# A nanobody against the helices and loops of lipoate-protein ligase A

The surface in question lies on the catalytic domain of Escherichia coli lipoate-protein ligase A, where helices and their connecting loops sit beside a short stretch of strand. It offers a mixture of nonpolar side chains, charged groups and exposed backbone.

Target sequence: PATQRVLFLWRNADTVVIGRAQNPWKECNTRRMEEDNVRLARRSSGGGAVFHDLGNTCFTFMAGKPEYDKTISTSIVLNALNALGVSAEASGRNDLVVKTVEGDRKVSGSAYRETKDRGFHHGTLLLNADLSRLANYLNPDKKKLAAKGITSVRSRVTNLTELLPGITHEQVCEAITEAFFAHYGERV

Starting nanobody (VHH): EVQLVESGGGVVQPGRSLRLSCAASGFTISKYVMHWVRQAPGKGLEWIGNIRDDGKTFYNPSLKSLVTISRDDSTNTLYLQMNSLRAEDTAIYYCAKNRNPLKTDRASNLFLYWGKGTLVTVSS

Computed backbone of the complex, before any changes:
């Protein structure tokens, strides 16, 4: 129903995810992806290609309008991280970061989509993602750019397993689910 | 030299409680984030929880009601209290120390020192 608030949690096996408008034959080394059994998927939001593996916990919050509010779903993810002892905060429109003396480190990225009746907040949490693999699956010109981005990403991101050794997808999902129900007051 | 020595493991019956210790030397335990982590046979590492320099504790949600982490600053020792033990709690239990104090931590290099582990077997 339109008033329903929904949380989806999942992860993808080895998948290059391209943005809504990207051309996979221009952006991706589809031959290498086929050889390595890497799937190709297109997301409904814009932006560039990313690589997902089982070290990426994906989430989607959905709510009907006018109740949809991305700040609520952002706060749920932040509360989940705080309950695990990860002091994260929102940075810019799309990111969650942890602060260090070396600067902020990203732990989550988000994208947002609205239809006439509903709003969606999609995102990922970096658990134990292998960020270097994206370059393997891009065409040569994009590979150079991705390599720069991978280097920059490694200096600006952290996987949750570096903060909480051995934390699993299931444990993170439980924390998010508990924060979801704690926010909305439903626990039965 | 930094050393972490876990103890207190052994064979225990289901439903019983057990307290594990981690004796630390070469650093002051209360200045660092300290973790407990376990590894069941044939499985990967599982984070149990930690205690921060300010004494706050954080736990794996699935274990939160079953475990308590504490420390004794005068003996430089970290503890893991486990209650209502089950067969699935059979694992090698490790303590671990963050490389740097939380205020100066580099995100990519949080865990530098691990103990050798203590085996807990929950069996009737």
């Amino acid at each position: 129903p339109a008033t329903q608030r929904v949380l989806f949690l999942w992860r993808n096996a080895d998948t290059v995810v391209i943005g809504r408008a990207q051309n996979p034959w221009k952006e991706c080394n589809t031959r290498r992806m086929e050889e390595d059994n890497v799937r190709l998927a297109r997301r409904s939001s814009g932006g560039g290609a990313v690589f997902h593996d089982l070290g990426n916990t994906c989430f989607t919050f959905m709510a009907g309008k006018p109740e949809y509010d991305k700040t609520i779903s952002t706060s749920i993810v932040l509360n989940a991280l705080n309950a695990l002892g990860v002091s994260a905060e929102a940075s810019g429109r799309n990111d969650l970061v942890v602060k260090t003396v070396e600067g902020d480190r990203k732990v989550s990225g988000s994208a947002y989509r609205e239809t006439k009746d509903r709003g969606f907040h999609h995102g990922t949490l970096l658990l134990n993602a292998d960020l270097s693999r994206l370059a393997n699956y891009l065409n040569p010109d994009k590979k150079k750019l991705a390599a720069k981005g991978i280097t920059s990403v490694r200096s600006r991101v952290t996987n949750l397993t570096e903060l909480l050794p051995g934390i699993t997808h299931e444990q993170v999902c439980e924390a998010i689910t508990e924060a979801f129900f704690a926010h909305y007051g439903e626990r039965v | 030299e930094v050393q972490l020595v876990e103890s207190g493991g052994g064979v225990v019956q289901p439903g019983r409680s057990l307290r594990l210790s981690c004796a630390a030397s070469g650093f002051t335990i209360s200045k660092y984030v300290m973790h407990w982590v376990r590894q069941a046979p044939g499985k990967g590492l599982e984070w149990i929880g930690n205690i921060r320099d300010d004494g706050k504790t954080f736990y794996n949600p699935s274990l939160k009601s079953l475990v308590t982490i504490s420390r004794d600053d005068s003996t430089n020792t970290l503890y893991l209290q486990m209650n209502s033990l089950r067969a699935e709690d059979t694992a090698i239990y490790y303590c671990a120390k963050n490389r740097n104090p939380l205020k100066t931590d580099r995100a990519s290099n949080l865990f530098l020192y691990w103990g050798k582990g203590t085996l807990v077997t929950v069996s009737s």

Every structure and every change in binding described here is computed from predicted interfaces, and none is measured. Numbering runs sequentially along each chain and follows no antibody scheme. CDR1, CDR2 and CDR3 are the binder's variable loops, supported by its framework. Each candidate is made from the running best and compared with it. At first that is the starting design, which the model cannot place reliably on the target.

## The binder's variable loops

Candidate 1 carries A107→N in CDR3 and is no more likely to bind, by the model. Asparagine adds an amide that can donate and accept hydrogen bonds, but the binder still has no settled position.

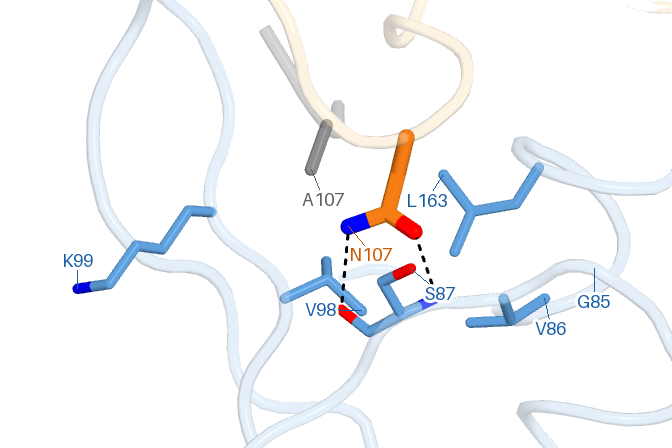
A107→N is shown near target S87, V98 and K99, with the old binder overlaid on the new pose, the old side chain gray, the new one orange and target residues blue. These views use one predicted model apiece and draw its polar contacts as dashes; the discussion ignores those that don't recur across predictions.

Candidate 2 tries T104→R, also in CDR3, and predicted binding stays about the same. A long, positive side chain replaces a short polar one, yet neither version docks convincingly.

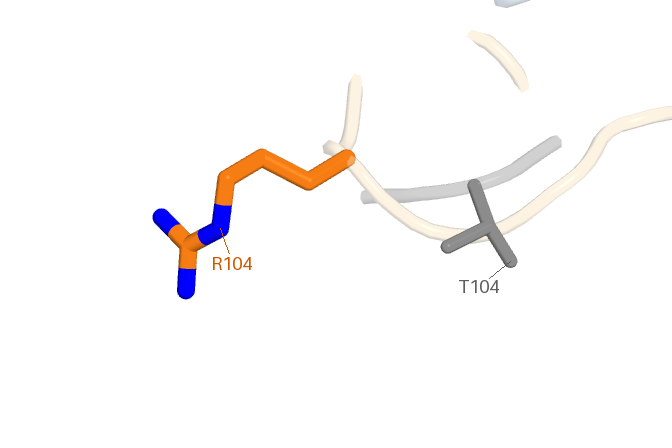
An overlay shows T104→R, with no target residue close enough to draw.

With H35→M in CDR1, candidate 3 leaves the modelled interface as poor as before. Exchanging a polar ring for a flexible nonpolar chain yields no dependable contacts to interpret.

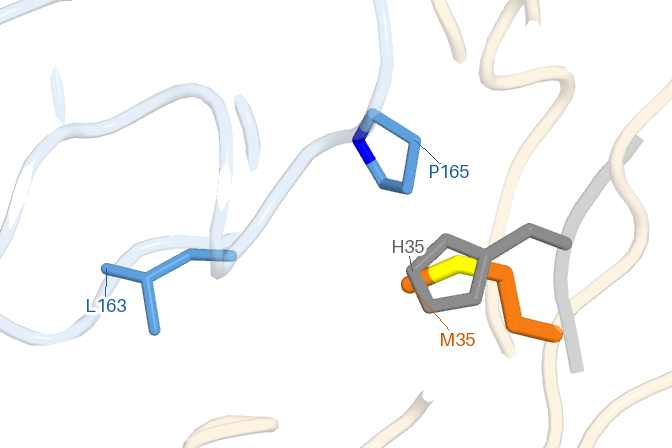
H35→M is shown beside target L163 and P165.

Candidate 4 makes F58→K in CDR2, and its predicted binding is equally poor. Placement is uncertain with either the aromatic ring or the charged amine, so the starting design remains the running best.

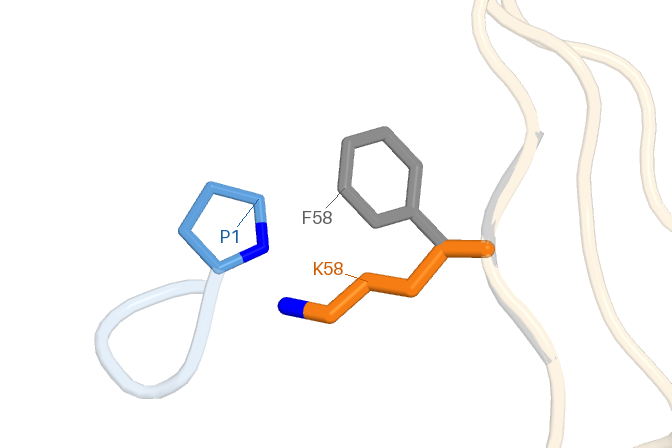
F58→K appears in overlay near target P1.

## CDR3 and the target segment around V101

Candidate 5 introduces A107→R, which is predicted to strengthen binding. The binder now takes a defined position, with R107 lying against target T100 and V101 and hydrogen bonding to the backbone of T100. Arginine combines a long hydrocarbon stem with a polar tip, so it plausibly reaches a surface that alanine cannot. This candidate becomes the running best, and R107 is carried forward.

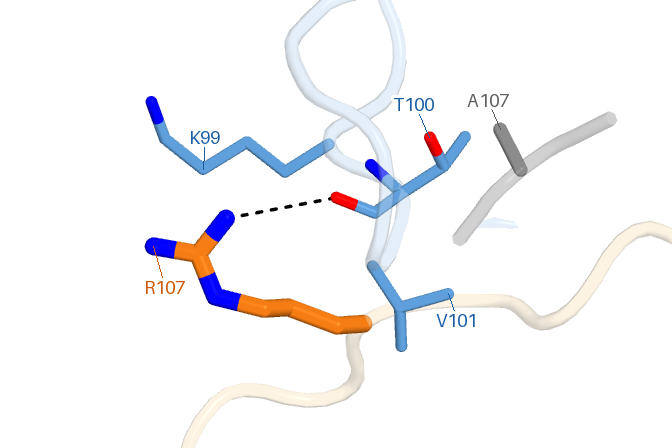
A107→R is overlaid beside target K99, T100 and V101.

In candidate 6, S108→D makes the modelled interface deteriorate sharply. Binder S108 forms backbone-to-backbone hydrogen bonds with target K99 and V101, whereas the aspartate version has no reliable placement. A side chain can matter even where the backbone does the bonding: a negative charge may be costly to hold so near the target, particularly with target E102 on the same segment.

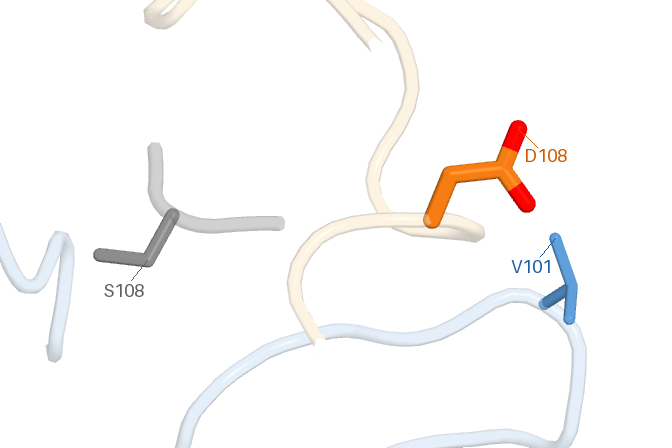
An overlay shows S108→D with target V101.

Candidate 7 combines S108→L with L110→G and is predicted to bind more weakly. In the running best, binder S108 pairs with the target backbone while L110 rests on target T100 and T158. With both replaced, the model no longer settles on an arrangement. One mutation adds bulk and the other removes it, and this candidate cannot separate their effects.

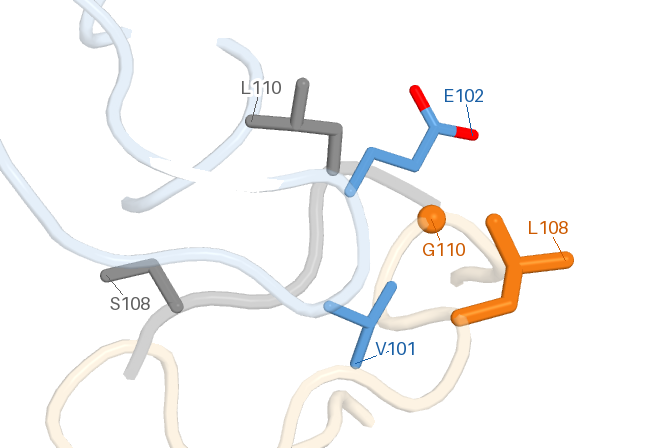
S108→L and L110→G are overlaid near target V101 and E102.

Candidate 8 takes L110→G alone, and predicted binding hardly changes. Glycine gives up the packing on target T100 and T158 and only grazes target E162. Elsewhere, binder R52 gains packing on target G85, binder R106 meets target V101, and the backbone of binder W47 bonds to target Q171. These gains may offset the losses, which also include W47's contact with target L84 and binder N60's hydrogen bond to Q171. The glycine alone therefore does not account for candidate 7. The running best keeps L110.

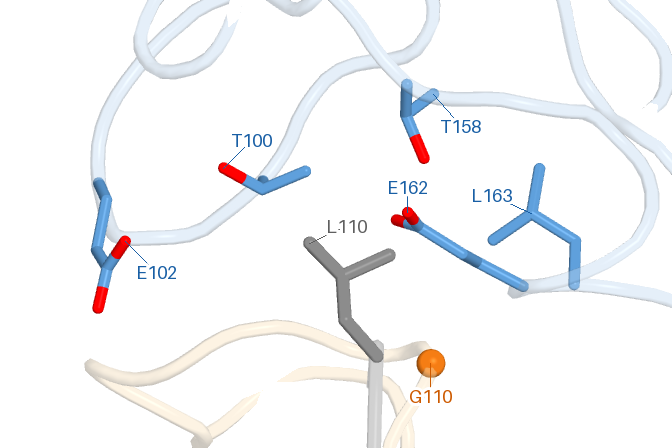
L110→G is shown among target T100, E102, T158, E162 and L163.

For candidate 9, R106→T leaves the modelled interface about as good as it was. The arginine only brushes target K99, while threonine fits against target T100, R105 and T158 and hydrogen bonds to target E102. Binder L102 and K103 also gain contacts, and the bond to target Q171 again passes from binder N60 to W47. The added contacts do not explain the unchanged outcome, and the mutation is not kept.

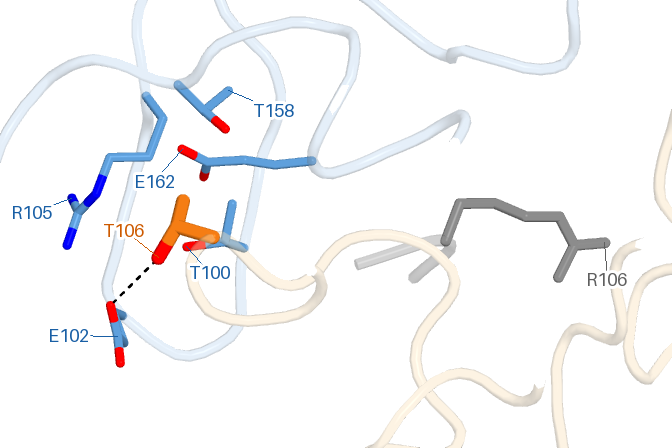
R106→T appears in overlay with target T100, E102, R105 and T158.

## CDR2 and the target surface around G85 and P165

Candidate 10 pairs R52→T in CDR2 with L112→V in CDR3, a combination predicted to weaken binding. Beforehand, binder R52 hydrogen bonds to the backbone of target G85, and binder L112 leans on target P165. Afterwards the binder's position is uncertain. Both replacements are shorter and branch close to the backbone, so lost reach is a reasonable guess, though neither can be blamed individually.

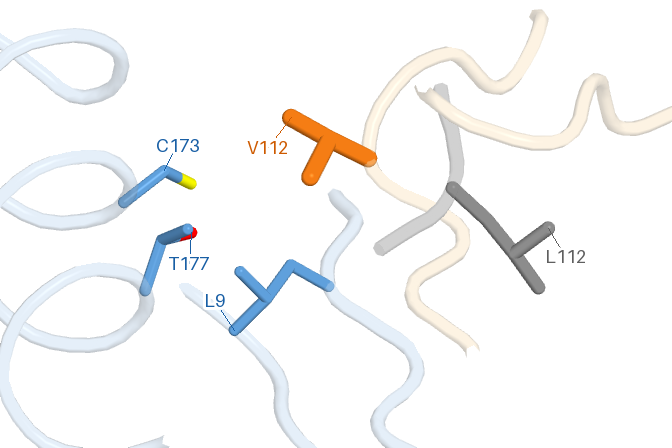
L112→V is overlaid near target L9, C173 and T177.

Candidate 11, with F58→M, is far less likely to bind, by the model. The ring of binder F58 covers target L84 and G85, where a helix gives way to a loop, and methionine leaves no trustworthy docking. Since methionine is also nonpolar, hydrophobicity alone seems insufficient. A flat, rigid ring may suit the exposed backbone at a glycine better than a flexible chain does.

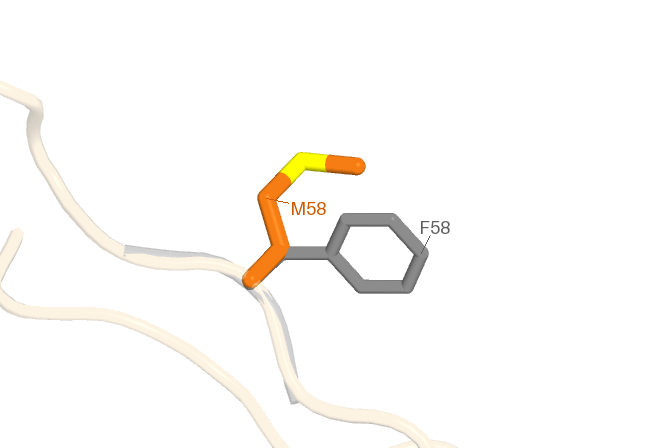
An overlay shows F58→M, with no target residue within drawing distance.

## CDR3 between the target segments around T100 and L163

Candidate 12 makes N109→S, and the modelled interface improves slightly. Asparagine makes only glancing contact with target V101 and E162, and serine does likewise while also skimming target L163. Binder N60 loses its hydrogen bond to target Q171. These contacts offer no clear explanation, although a smaller side chain might ease the fit of the loop. S109 joins R107 in the new running best.

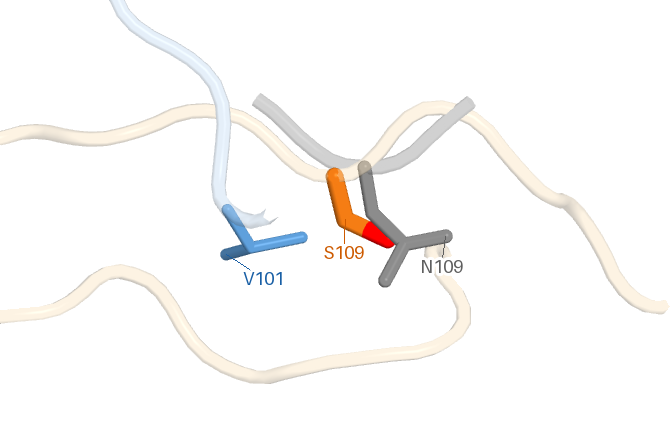
N109→S is shown next to target V101.

Together, R107→L and S109→F in candidate 13 are predicted to weaken binding greatly. In the running best, R107 lies along target K99, T100 and V101, bonds to the backbone of T100 and forms a salt bridge with target D104, although it also sits near the positive charge of K99. Leucine cannot make those polar bonds, and phenylalanine puts a large ring where serine only skimmed the surface. Either change, or both, could explain why the binder loses its defined position.

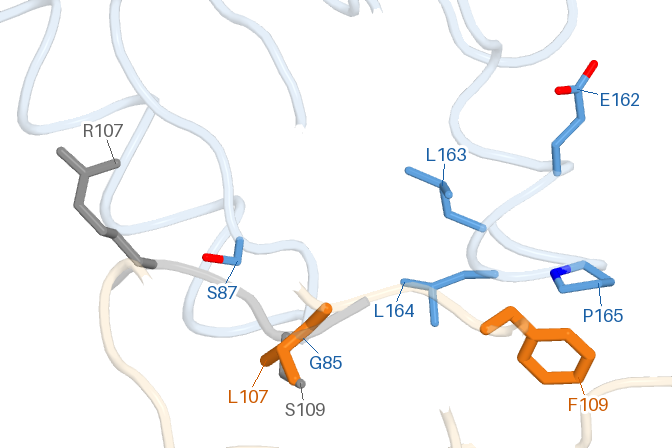
R107→L and S109→F are overlaid near target G85, S87, E162, L163 and P165.

Candidate 14 carries K31→D in CDR1 and F111→G in CDR3, and is predicted to bind more tightly. Binder position 31 has no lasting contact with the target in either form. Binder F111 presses against target E102, whereas glycine just reaches target E162. Meanwhile, binder R107 loses both its close approach to the like charge of target K99 and its salt bridge with target D104.

Removing a nonpolar ring from beside a carboxylate may let CDR3 settle more comfortably, but the charge reversal at position 31 could also act from a distance. The credit cannot be divided, and both mutations pass into the running best.

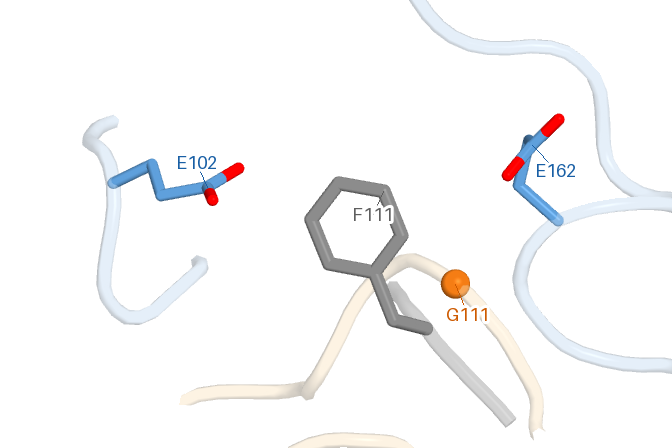
F111→G is shown with target E102 and E162.

In candidate 15, H35→I and S108→L leave predicted binding about level. Binder H35 sits against target P165, while isoleucine only lightly meets target L163. Binder L108 keeps the backbone hydrogen bond to target V101 but loses the one to target K99. The framework adjusts too: binder L45 now contacts P165, and the backbone bond of binder W47 moves from target G166 to P165. Leucine at 108 can thus be accommodated in this setting, but neither mutation is retained.

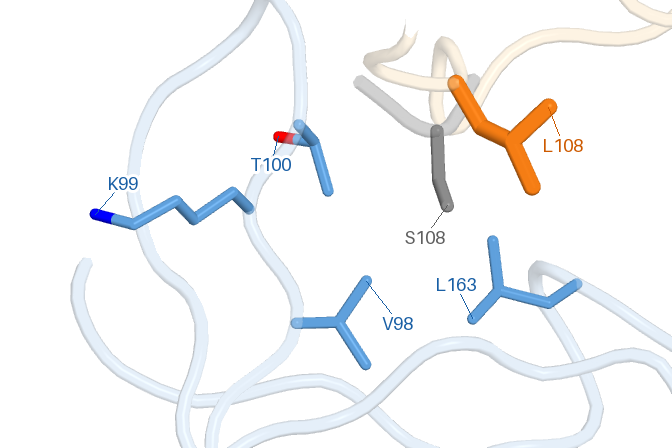
S108→L is shown beside target V98, K99, T100 and L163.

Candidate 16 applies L110→G to the current running best, and the modelled interface deteriorates. Here the leucine nestles against target T100, T158 and L163, and glycine keeps no consistent contact. Binder W47 also leaves target L84, and binder K64 loses its salt bridge with target E178. Binder R107 gains a salt bridge with target E102 but approaches the positive target R105.

The same mutation made little difference in candidate 8. The leucine may matter more now that it also reaches L163, or adjacent glycines at 110 and 111 may make the loop too flexible. A mutation's effect depends on the sequence around it.

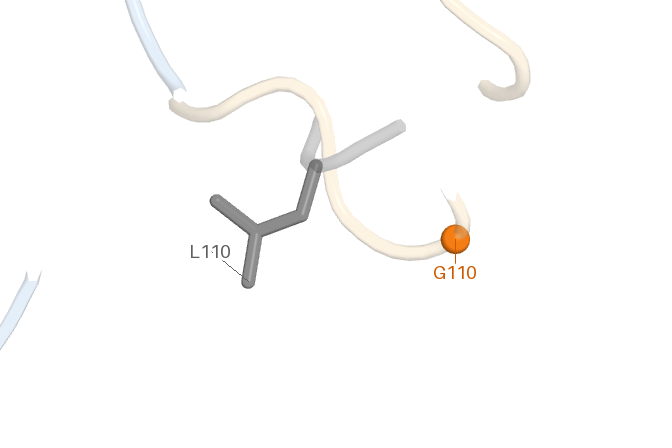
L110→G appears in overlay, with no target residue near enough to include.

With R107→Y, candidate 17 is less likely to bind, by the model. Arginine runs along target K99, T100 and V101, whereas tyrosine tucks against target V98, T100 and L163 and hydrogen bonds to the backbone of target S87. Its own backbone takes over the bonds to K99 and V101 from binder S108, and binder L110 loses contact with T100. The backbone pairing has slipped by one residue, which may cost more than the ring's contacts return.

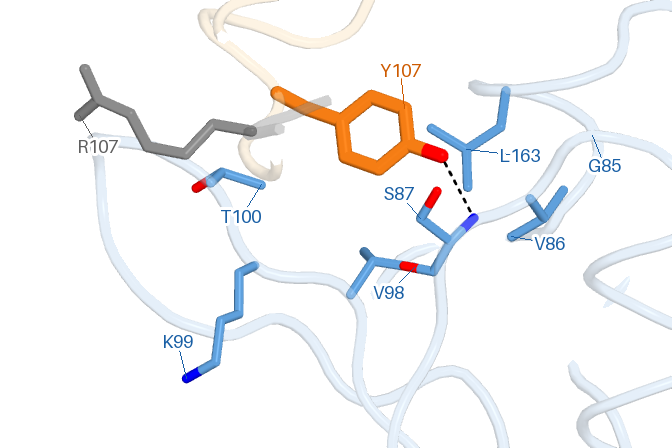
R107→Y is shown among target S87, V98, K99, T100 and L163.

## Side-chain packing in CDR2 and CDR3

Candidate 18 joins F58→K to L110→G and is predicted to bind much more weakly. It removes both the ring that covers target L84 and G85 and the leucine that meets target T100, T158 and L163, and no credible placement remains. The decline exceeds that for L110→G alone in the same running best, suggesting that charged lysine adds to the damage at a site suited to a nonpolar ring.

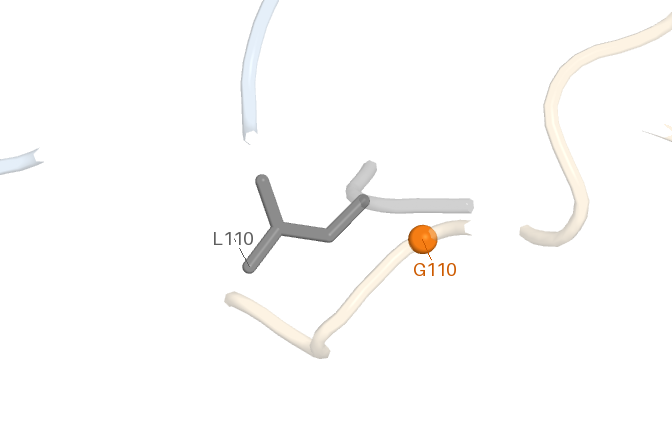
The L110→G mutation of this pair is overlaid, with no target residue close enough to show.

Candidate 19 makes R107→W, which is predicted to weaken binding. In place of arginine's packing along target K99 to V101, tryptophan settles against target V98, T100 and L163. Like tyrosine, it takes the backbone bonds to K99 and V101 away from binder S108. Binder R52 and R106 gain contacts, while binder W47 loses target L84. The same slip with both aromatics suggests that a large ring here draws CDR3 into a less favorable alignment, and R107 stays.

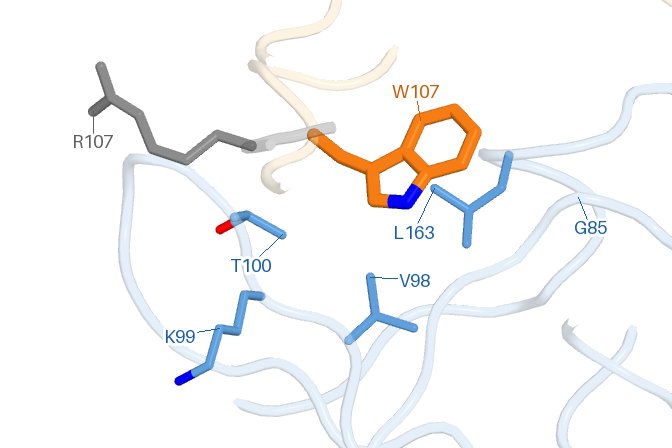
R107→W is overlaid beside target V98, K99, T100 and L163.

## What this surface asks of a binder

The best design overall is candidate 14, carrying K31→D, A107→R, N109→S and F111→G. It is predicted to bind far more tightly than the start, although confidence in its modelled interface is only moderate.

Final sequence: EVQLVESGGGVVQPGRSLRLSCAASGFTISDYVMHWVRQAPGKGLEWIGNIRDDGKTFYNPSLKSLVTISRDDSTNTLYLQMNSLRAEDTAIYYCAKNRNPLKTDRRSSLGLYWGKGTLVTVSS

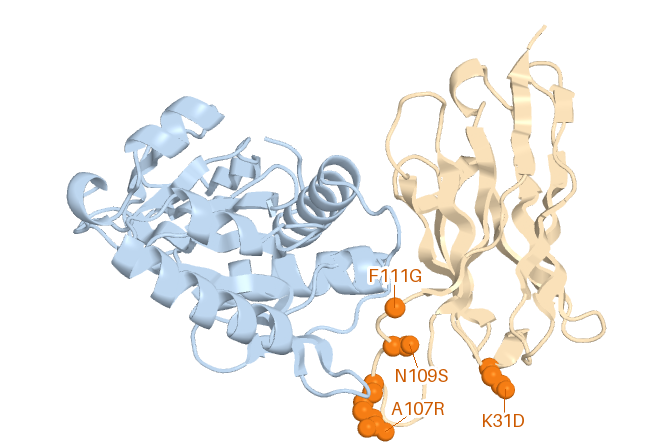
The whole final complex shows the target in pale blue and the binder in pale orange, with side chains changed from the start as orange spheres.

The predictions favor a CDR3 that pairs its backbone with target K99 and V101 through binder position 108. Serine serves there, and leucine is tolerated in one combination. Arginine is the best residue tried at 107, and leucine at 110 supplies nonpolar packing against target T100, T158 and L163. Small residues appear to suit 109 and 111, although the gain at 109 is slight and G111 is never tested apart from D31.

Beyond that pairing, the model favors an aromatic ring at binder 58 over target L84 and G85. Binder H35, V37, W47, L112 and W114 surround target P165, W47 also bonds to the backbone of target G166, and binder K64 and R99 form salt bridges with target E178 and E102, respectively. Most of these positions are never mutated, so their importance is inferred from the structure.

The predictions argue against aspartate at binder 108, large aromatics at 107, methionine or lysine at 58, and glycine at 110 once its neighbors are small. They favor preserving the backbone alignment and the packing around it over simply adding contacts.